The target was a CULT domain-containing protein from Pseudomonadota.

Target sequence: MLFFDPHREAERRQSQLAQAQPKEEREKRLFCAACKQPVTHQDERIAVAGGHEHRCANPHGLSFRIGCFRDAAGCAAVGAATIEYTWFQGYAWRIAVCAHCRAHLGWRFEADAERFHGLIVDRLTSIGPARGS

Starting minibinder: MSKELEKKIKDLKDDEVLVVDARSLGPSPASEDSYKVVNKEEFEKIAELIKGILKIGEYYEATQEDKNGKVYFAFVKNKELLKKQ

Predicted complex (target, then binder):
Amino acid sequence: MLFFDPHREAERRQSQLAQAQPKEEREKRLFCAACKQPVTHQDERIAVAGGHEHRCANPHGLSFRIGCFRDAAGCAAVGAATIEYTWFQGYAWRIAVCAHCRAHLGWRFEADAERFHGLIVDRLTSIGPARGS
Amino acid sequence: MSKELEKKIKDLKDDEVLVVDARSLGPSPASEDSYKVVNKEEFEKIAELIKGILKIGEYYEATQEDKNGKVYFAFVKNKELLKKQ
Repeated sequence: MLFFDPHREAERRQSQLAQAQPKEEREKRLFCAACKQPVTHQDERIAVAGGHEHRCANPHGLSFRIGCFRDAAGCAAVGAATIEYTWFQGYAWRIAVCAHCRAHLGWRFEADAERFHGLIVDRLTSIGPARGS
Repeated sequence: MSKELEKKIKDLKDDEVLVVDARSLGPSPASEDSYKVVNKEEFEKIAELIKGILKIGEYYEATQEDKNGKVYFAFVKNKELLKKQ
């Protein structure tokens, strides 16, 4: 009897589950890796200067992989803004920390009419606070 | 590109704290005056608020803020140096 094939049903169910996971994860919030408080969302991702992700190095030899986000409500900018040596031409920068725990998460970049956040991607997590810790 | 700060972090001893002005973690050029290595006793005298502890590979980074709101970052190999007395 070839009308019902249990292997075909298992494969179909597996394929449906695989297709749903990536979309749901892209819609999820991004949290501070240190304290698990919300910082931003996947939907806030933007491209700046040709891309979403950039590897930026400072003059002291530290390198950061950052993602660009339009809004990051869980960040607070600290210190005075300066355009000196900015990684993004025309944007002044300020240190951005987690608004809750104050961990260094990246930088806020500001120009006349717009701003964005360059956040260190390794300091964000898609795993939120209620997950079992 | 200078690797001065990266090397100082890598070479930290277990009883040392590297304190860095916040702008030295940004695109800004920094002089040698932008950071210094202190021991635990010296760190306890200058540290008001220690928050935001992150494990970064084999070292830890914390946010230190003084009473005027100026932000520094502290790097240690030994996390115990970040605990309040």

Nothing was measured at the bench: all structures and effects on binding are computed predictions.

The first mutant combined p.Ser28Ile, p.Ala30Tyr and p.Leu54Ile, and predicted binding was much weaker. In a binder loop, Ile28 kept serine's contact with target Trp93 and added a backbone hydrogen bond to target His60, which Tyr30 also leaned against. On strand 4, Ile54 lost leucine's contact with target Ala103. No single substitution could be blamed, and the starting design remained the template.

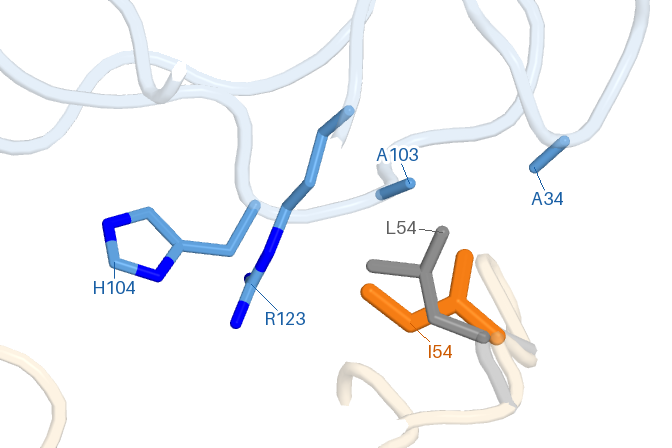
The p.Leu54Ile site near target Ala34, Ala103 and Arg123, with the old side chain gray, the new one orange and target residues blue. Throughout, dashed lines are the polar contacts of just the one model drawn; the text follows the consensus of the predictions, so the two can differ.

Also on strand 4, p.Ile56Asp was predicted to diminish binding. Isoleucine had grazed target Arg123, but aspartate, despite its complementary charge, found no lasting partner. Binder Ser2 and Leu5 also lost their backbone hydrogen bonds to target Gly61 and His60.

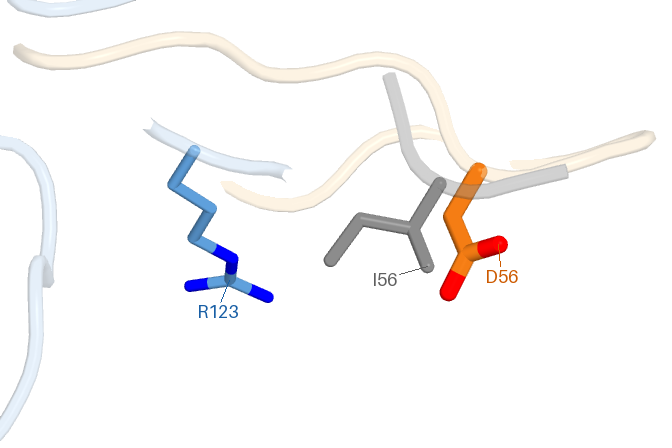
The p.Ile56Asp substitution beside target Arg123.

In helix 1, p.Glu6Pro was predicted to boost binding. Glutamate had only skimmed target His60, Gly61 and Leu62, whereas proline settled against the latter two. Its compact, nonpolar ring probably suited that surface better than a flexible, charged chain. This mutant became the template.

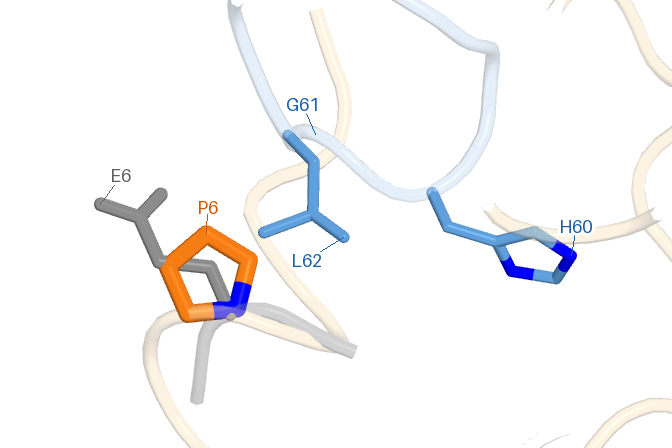
The p.Glu6Pro substitution with target His60, Gly61 and Leu62.

Together, p.Leu25Phe, p.Gly52Ile and p.Phe73Leu were predicted to be highly deleterious. In the template, loop residue Leu25 and strand residue Phe73 met target His104, and the backbone of Gly52 hydrogen-bonded to target Cys101. The mutant could not be placed reliably on the target, so its contacts offered no explanation.

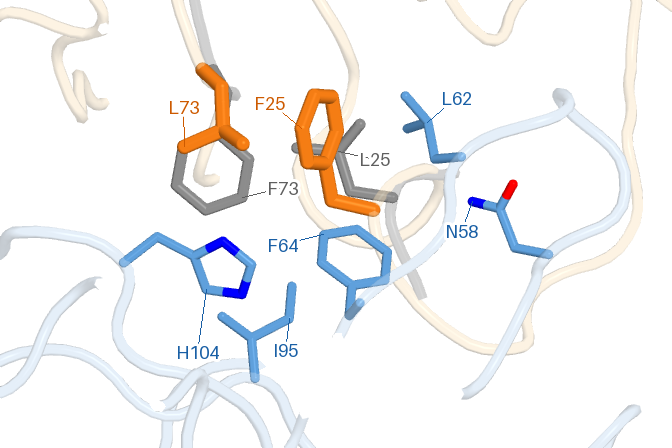
The p.Leu25Phe and p.Phe73Leu substitutions near target Leu62, Ile95 and His104.

The helix 1 substitution p.Glu4Met was predicted to be neutral. A backbone hydrogen bond to target His60 gave way to a glancing contact, suggesting that this bond contributed little. The template was retained.

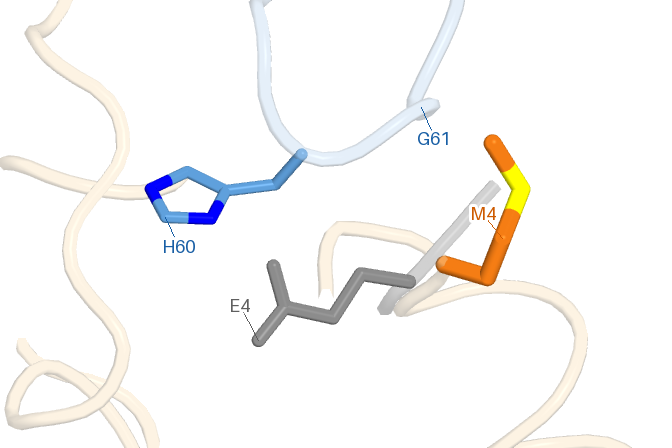
The p.Glu4Met substitution beside target His60 and Gly61.

With p.Leu5Arg, p.Leu54Met and p.Val71Ala, predicted binding was far weaker. Leu5 had rested against target His60 and Leu62, but arginine held no stable contact, and the binder shifted. Met54 preserved leucine's partners, while Ala71, on strand 6, traded target Val78 for Ile95. Putting a charge on Leu5's hydrophobic patch was a plausible cause, though it was not tested alone.

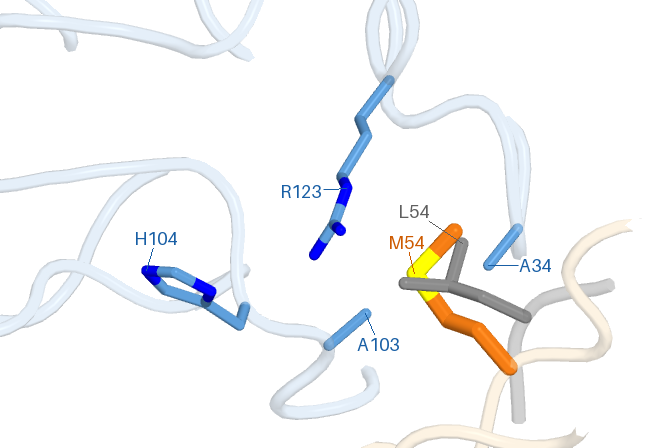
The p.Leu54Met substitution among target Ala34, Ala103 and Arg123.

The loop substitution p.Ala30Val was predicted to be tolerated, without benefit. The larger valine sat more fully against target Pro59 and His60, and binder Ser28 gained hydrogen bonds to that histidine. Binder Pro27 lost touch with target Thr86, perhaps offsetting those gains. The template stayed.

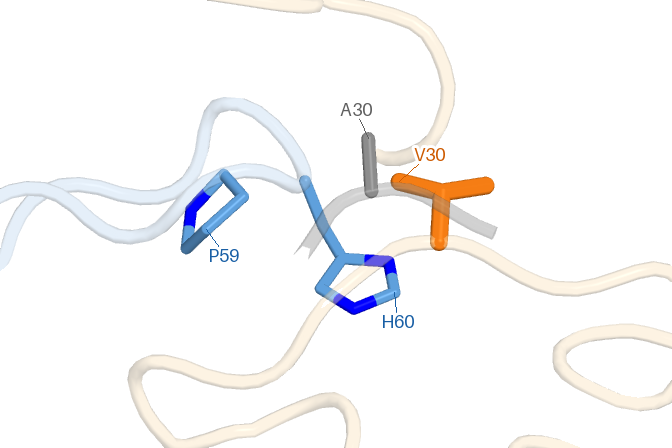
The p.Ala30Val substitution next to target Pro59 and His60.

In the same loop, p.Pro27Tyr was predicted to be severely damaging. Proline had nestled among target Tyr85, Thr86, Trp87, Trp93 and Trp107, while tyrosine reached only Glu84 and Tyr85. Proline rings stack well against aromatic faces, and tyrosine was probably too large for this cluster.

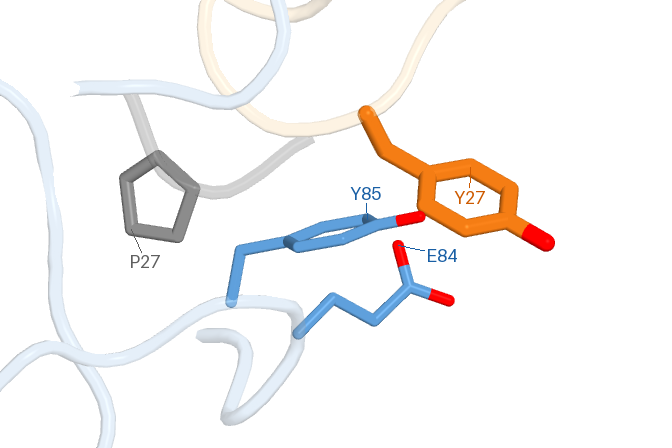
The p.Pro27Tyr substitution near target Glu84 and Tyr85, with the old binder laid onto the new pose.

Predicted binding was essentially unchanged by p.Ile56Leu, which was not carried forward. Leucine lay closer against target Arg123 than isoleucine had. Since aspartate had fared worse, a hydrophobic residue seemed preferable here, perhaps to support the binder's own fold.

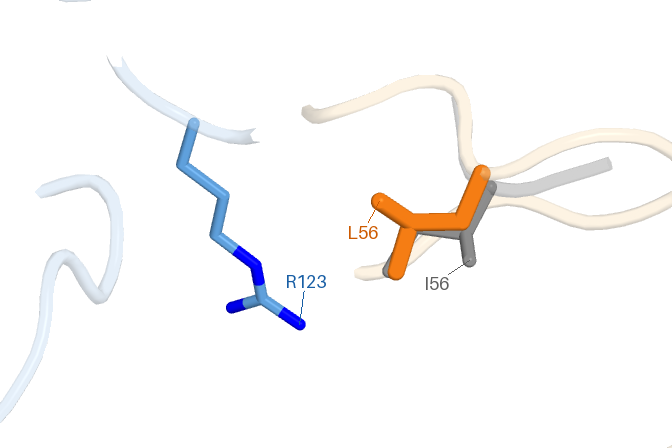
The p.Ile56Leu substitution beside target Arg123.

The combination of p.Ser24Ala, p.Ala30Tyr and p.Glu61Gln was predicted to be advantageous. Ala24 kept its backbone hydrogen bond to target Asn58 and, like Tyr30, made close contact with target His60. Nearby, binder Leu25 gained a hydrogen bond to target Trp107, and binder Ser28 bonded to the same histidine. On strand 5, Gln61 gave up the salt bridge to target Arg123. A better-seated loop may have outweighed that loss, although no substitution could be credited individually. This mutant became the template.

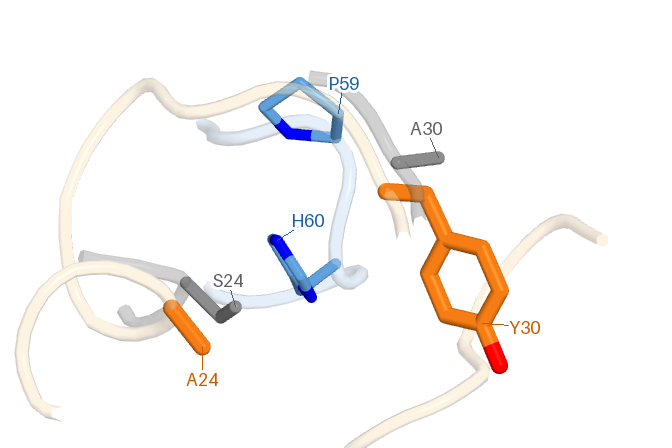
The p.Ser24Ala and p.Ala30Tyr substitutions around target Pro59 and His60.

A mutant carrying p.Pro27Val, p.Pro29Ala and p.Lys51Glu had much weaker predicted binding. Val27 kept proline's aromatic partners, but Ala29 lost target Glu84 and His60 and only brushed Tyr85. On strand 3, Glu51 scarcely reached target Arg102, against which lysine had lain, so opposite charges yielded no salt bridge. Removing both prolines may also have loosened the loop.

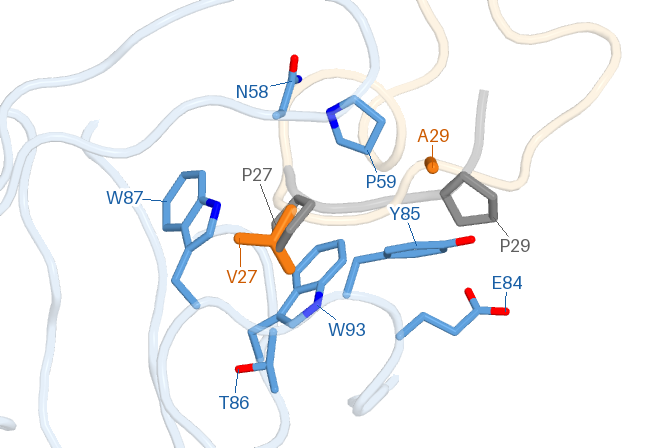
The p.Pro27Val and p.Pro29Ala substitutions facing target Glu84, Tyr85, Trp87 and Trp93.

On its own, p.Leu25Asn was predicted to diminish binding sharply. Leucine had fitted against target Leu62 and His104. Asparagine still met Leu62 and hydrogen-bonded to His104, but the backbone bond to target Trp107 vanished, as did binder Ser28's bonds to target His60. A new polar contact apparently could not replace hydrophobic packing.

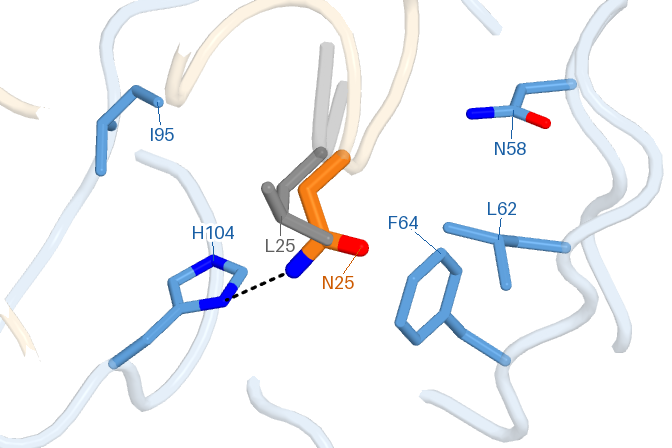
The p.Leu25Asn substitution among target Leu62, Phe64, Ile95 and His104.

Next, p.Phe73Leu was tried alone and was predicted to be strongly deleterious. From strand 6, phenylalanine had covered target Ile95 and His104, whereas leucine only grazed the histidine. The reach and flat face of the ring seemed to matter, and this substitution might have sufficed to explain the earlier triple mutant that contained it.

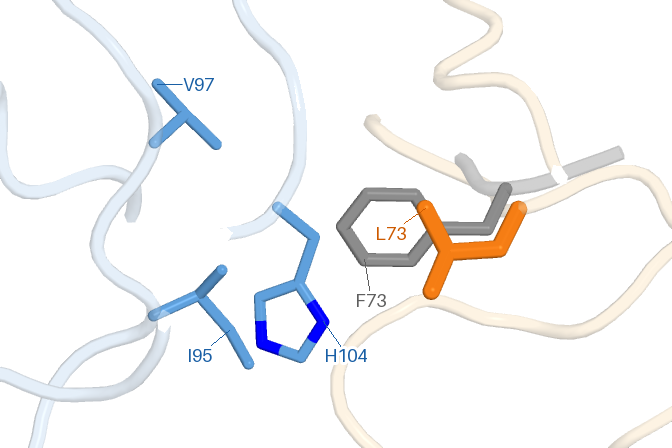
The p.Phe73Leu substitution near target Ile95, Val97 and His104.

When p.Pro27Tyr was repeated on the newer template, predicted binding was far weaker. Tyrosine contacted target Glu84 and Trp93 and made a backbone hydrogen bond to His60, but abandoned Tyr85 and Trp87. Binder Ala24 and Leu25 lost contacts too, suggesting that the bulky ring unseated the loop.

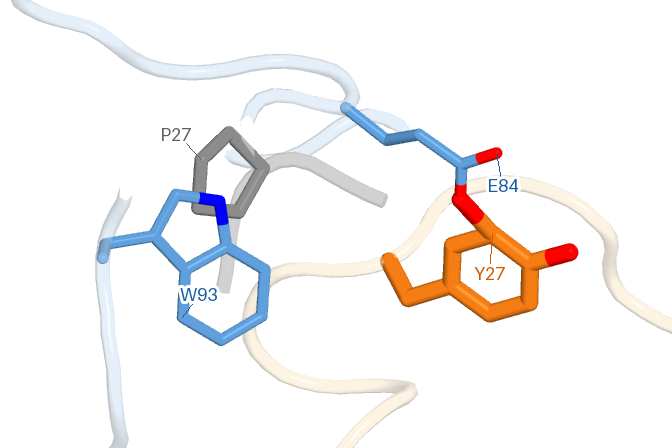
The p.Pro27Tyr substitution near target Glu84 and Trp93, with the old binder laid onto the new pose.

Combining p.Val17Ile, p.Ala24Val and p.Gln61Glu was predicted to be very damaging. Position 17, on strand 1, had no lasting target contact either way, Val24 kept alanine's partners, and Glu61 restored the salt bridge to target Arg123. However, binder Leu25 lost target Leu62 and Trp107. Branched valine may have crowded the loop, but the contacts did not settle the cause.

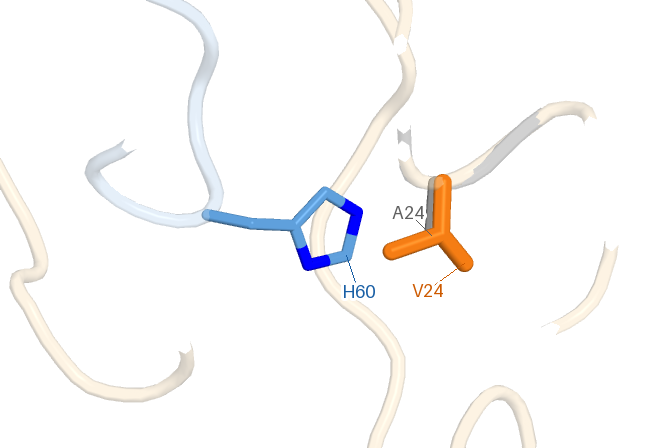
The p.Ala24Val substitution beside target His60.

Predicted binding was much weaker with p.Ala22Ile, p.Pro29Lys and p.Leu54Lys. Loop residue Ile22 reached target Val78 and Ile95 more fully than alanine had, but Lys29 lost proline's contact with target Glu84. Lys54 left target Ala103 and lay against Arg123, where like charges may have repelled.

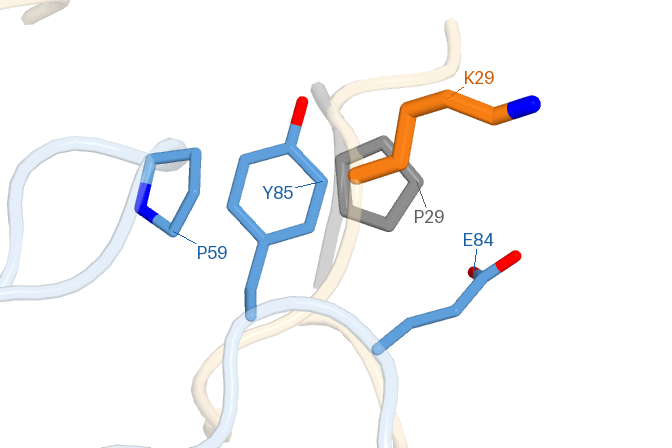
The p.Pro29Lys substitution near target Pro59, Glu84 and Tyr85.

The substitutions p.Pro27Gly, p.Lys51Arg and p.Leu54Asn were jointly predicted to diminish binding. Lacking a side chain, Gly27 only skimmed the target's aromatic cluster. Arg51 still lay along target Arg102 but brought positive charges close together, and Asn54 lost target Ala103. Any of these could have contributed.

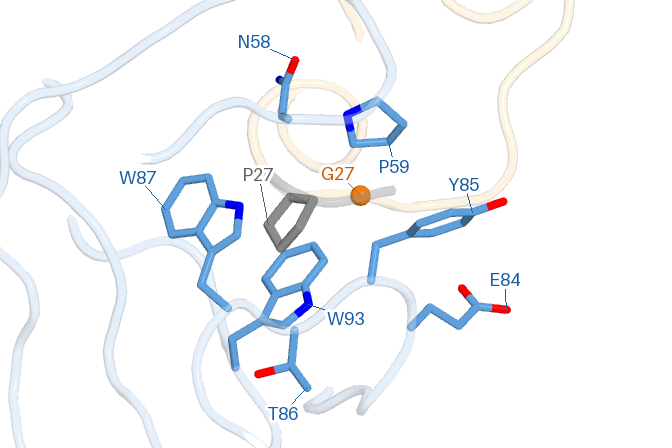
The p.Pro27Gly substitution facing target Tyr85, Trp87 and Trp93.

The loop substitution p.Gly26Asp was predicted to be highly deleterious. Glycine's backbone had hydrogen-bonded to target Asn58. Aspartate lost that bond and pressed against target Trp93 and Trp107, while neighboring binder Leu25 lost its bond to Trp107. The site probably had little room for a side chain, especially a charged one.

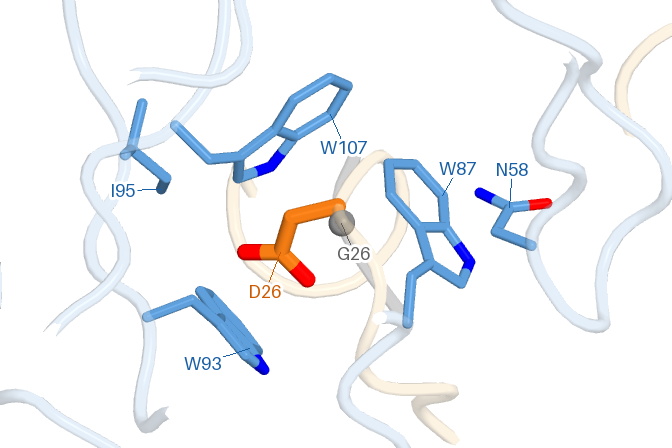
The p.Gly26Asp substitution among target Asn58, Trp93 and Trp107.

The best design overall carried p.Glu6Pro, p.Ser24Ala, p.Ala30Tyr and p.Glu61Gln. Its predicted binding was much stronger than that of the starting design, and its interface was modelled with confidence.

Final sequence: MSKELPKKIKDLKDDEVLVVDARALGPSPYSEDSYKVVNKEEFEKIAELIKGILKIGEYYQATQEDKNGKVYFAFVKNKELLKKQ

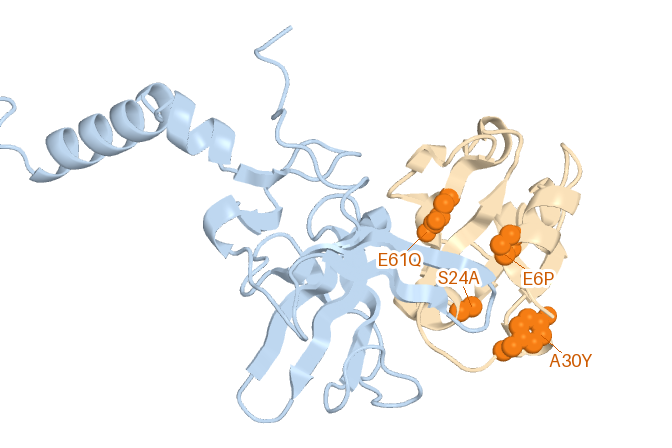
The whole final complex, with the target pale blue, the binder pale orange and side chains that differ from the start shown as orange spheres.

Above all, the predictions favored a closely fitted binder loop: hydrophobic Leu25 against target Leu62 and His104, Gly26 bonded to target Asn58, and compact Pro27 among target Tyr85, Trp87 and Trp93. Outside that loop, they favored aromatic Phe73 over target Ile95 and His104, and nonpolar Pro6 against target Gly61 and Leu62.

Support was less direct for binder Leu5, small Ala24, Ser28, Pro29 and Tyr30 around target His60, and for Leu54 against target Ala103 and Arg123, because the preferred residues were established only in combination. Binder Lys51, Thr63 and Glu65 held target Arg102 in the final model, whereas the salt bridge to target Arg123 appeared dispensable.

The predictions argued against a polar residue at binder position 25, aspartate at 26 or 56, a bulky ring at 27 and a smaller, nonaromatic side chain at 73. New hydrogen bonds or salt bridges did not rescue predicted binding in mutants whose central loop lost its fit.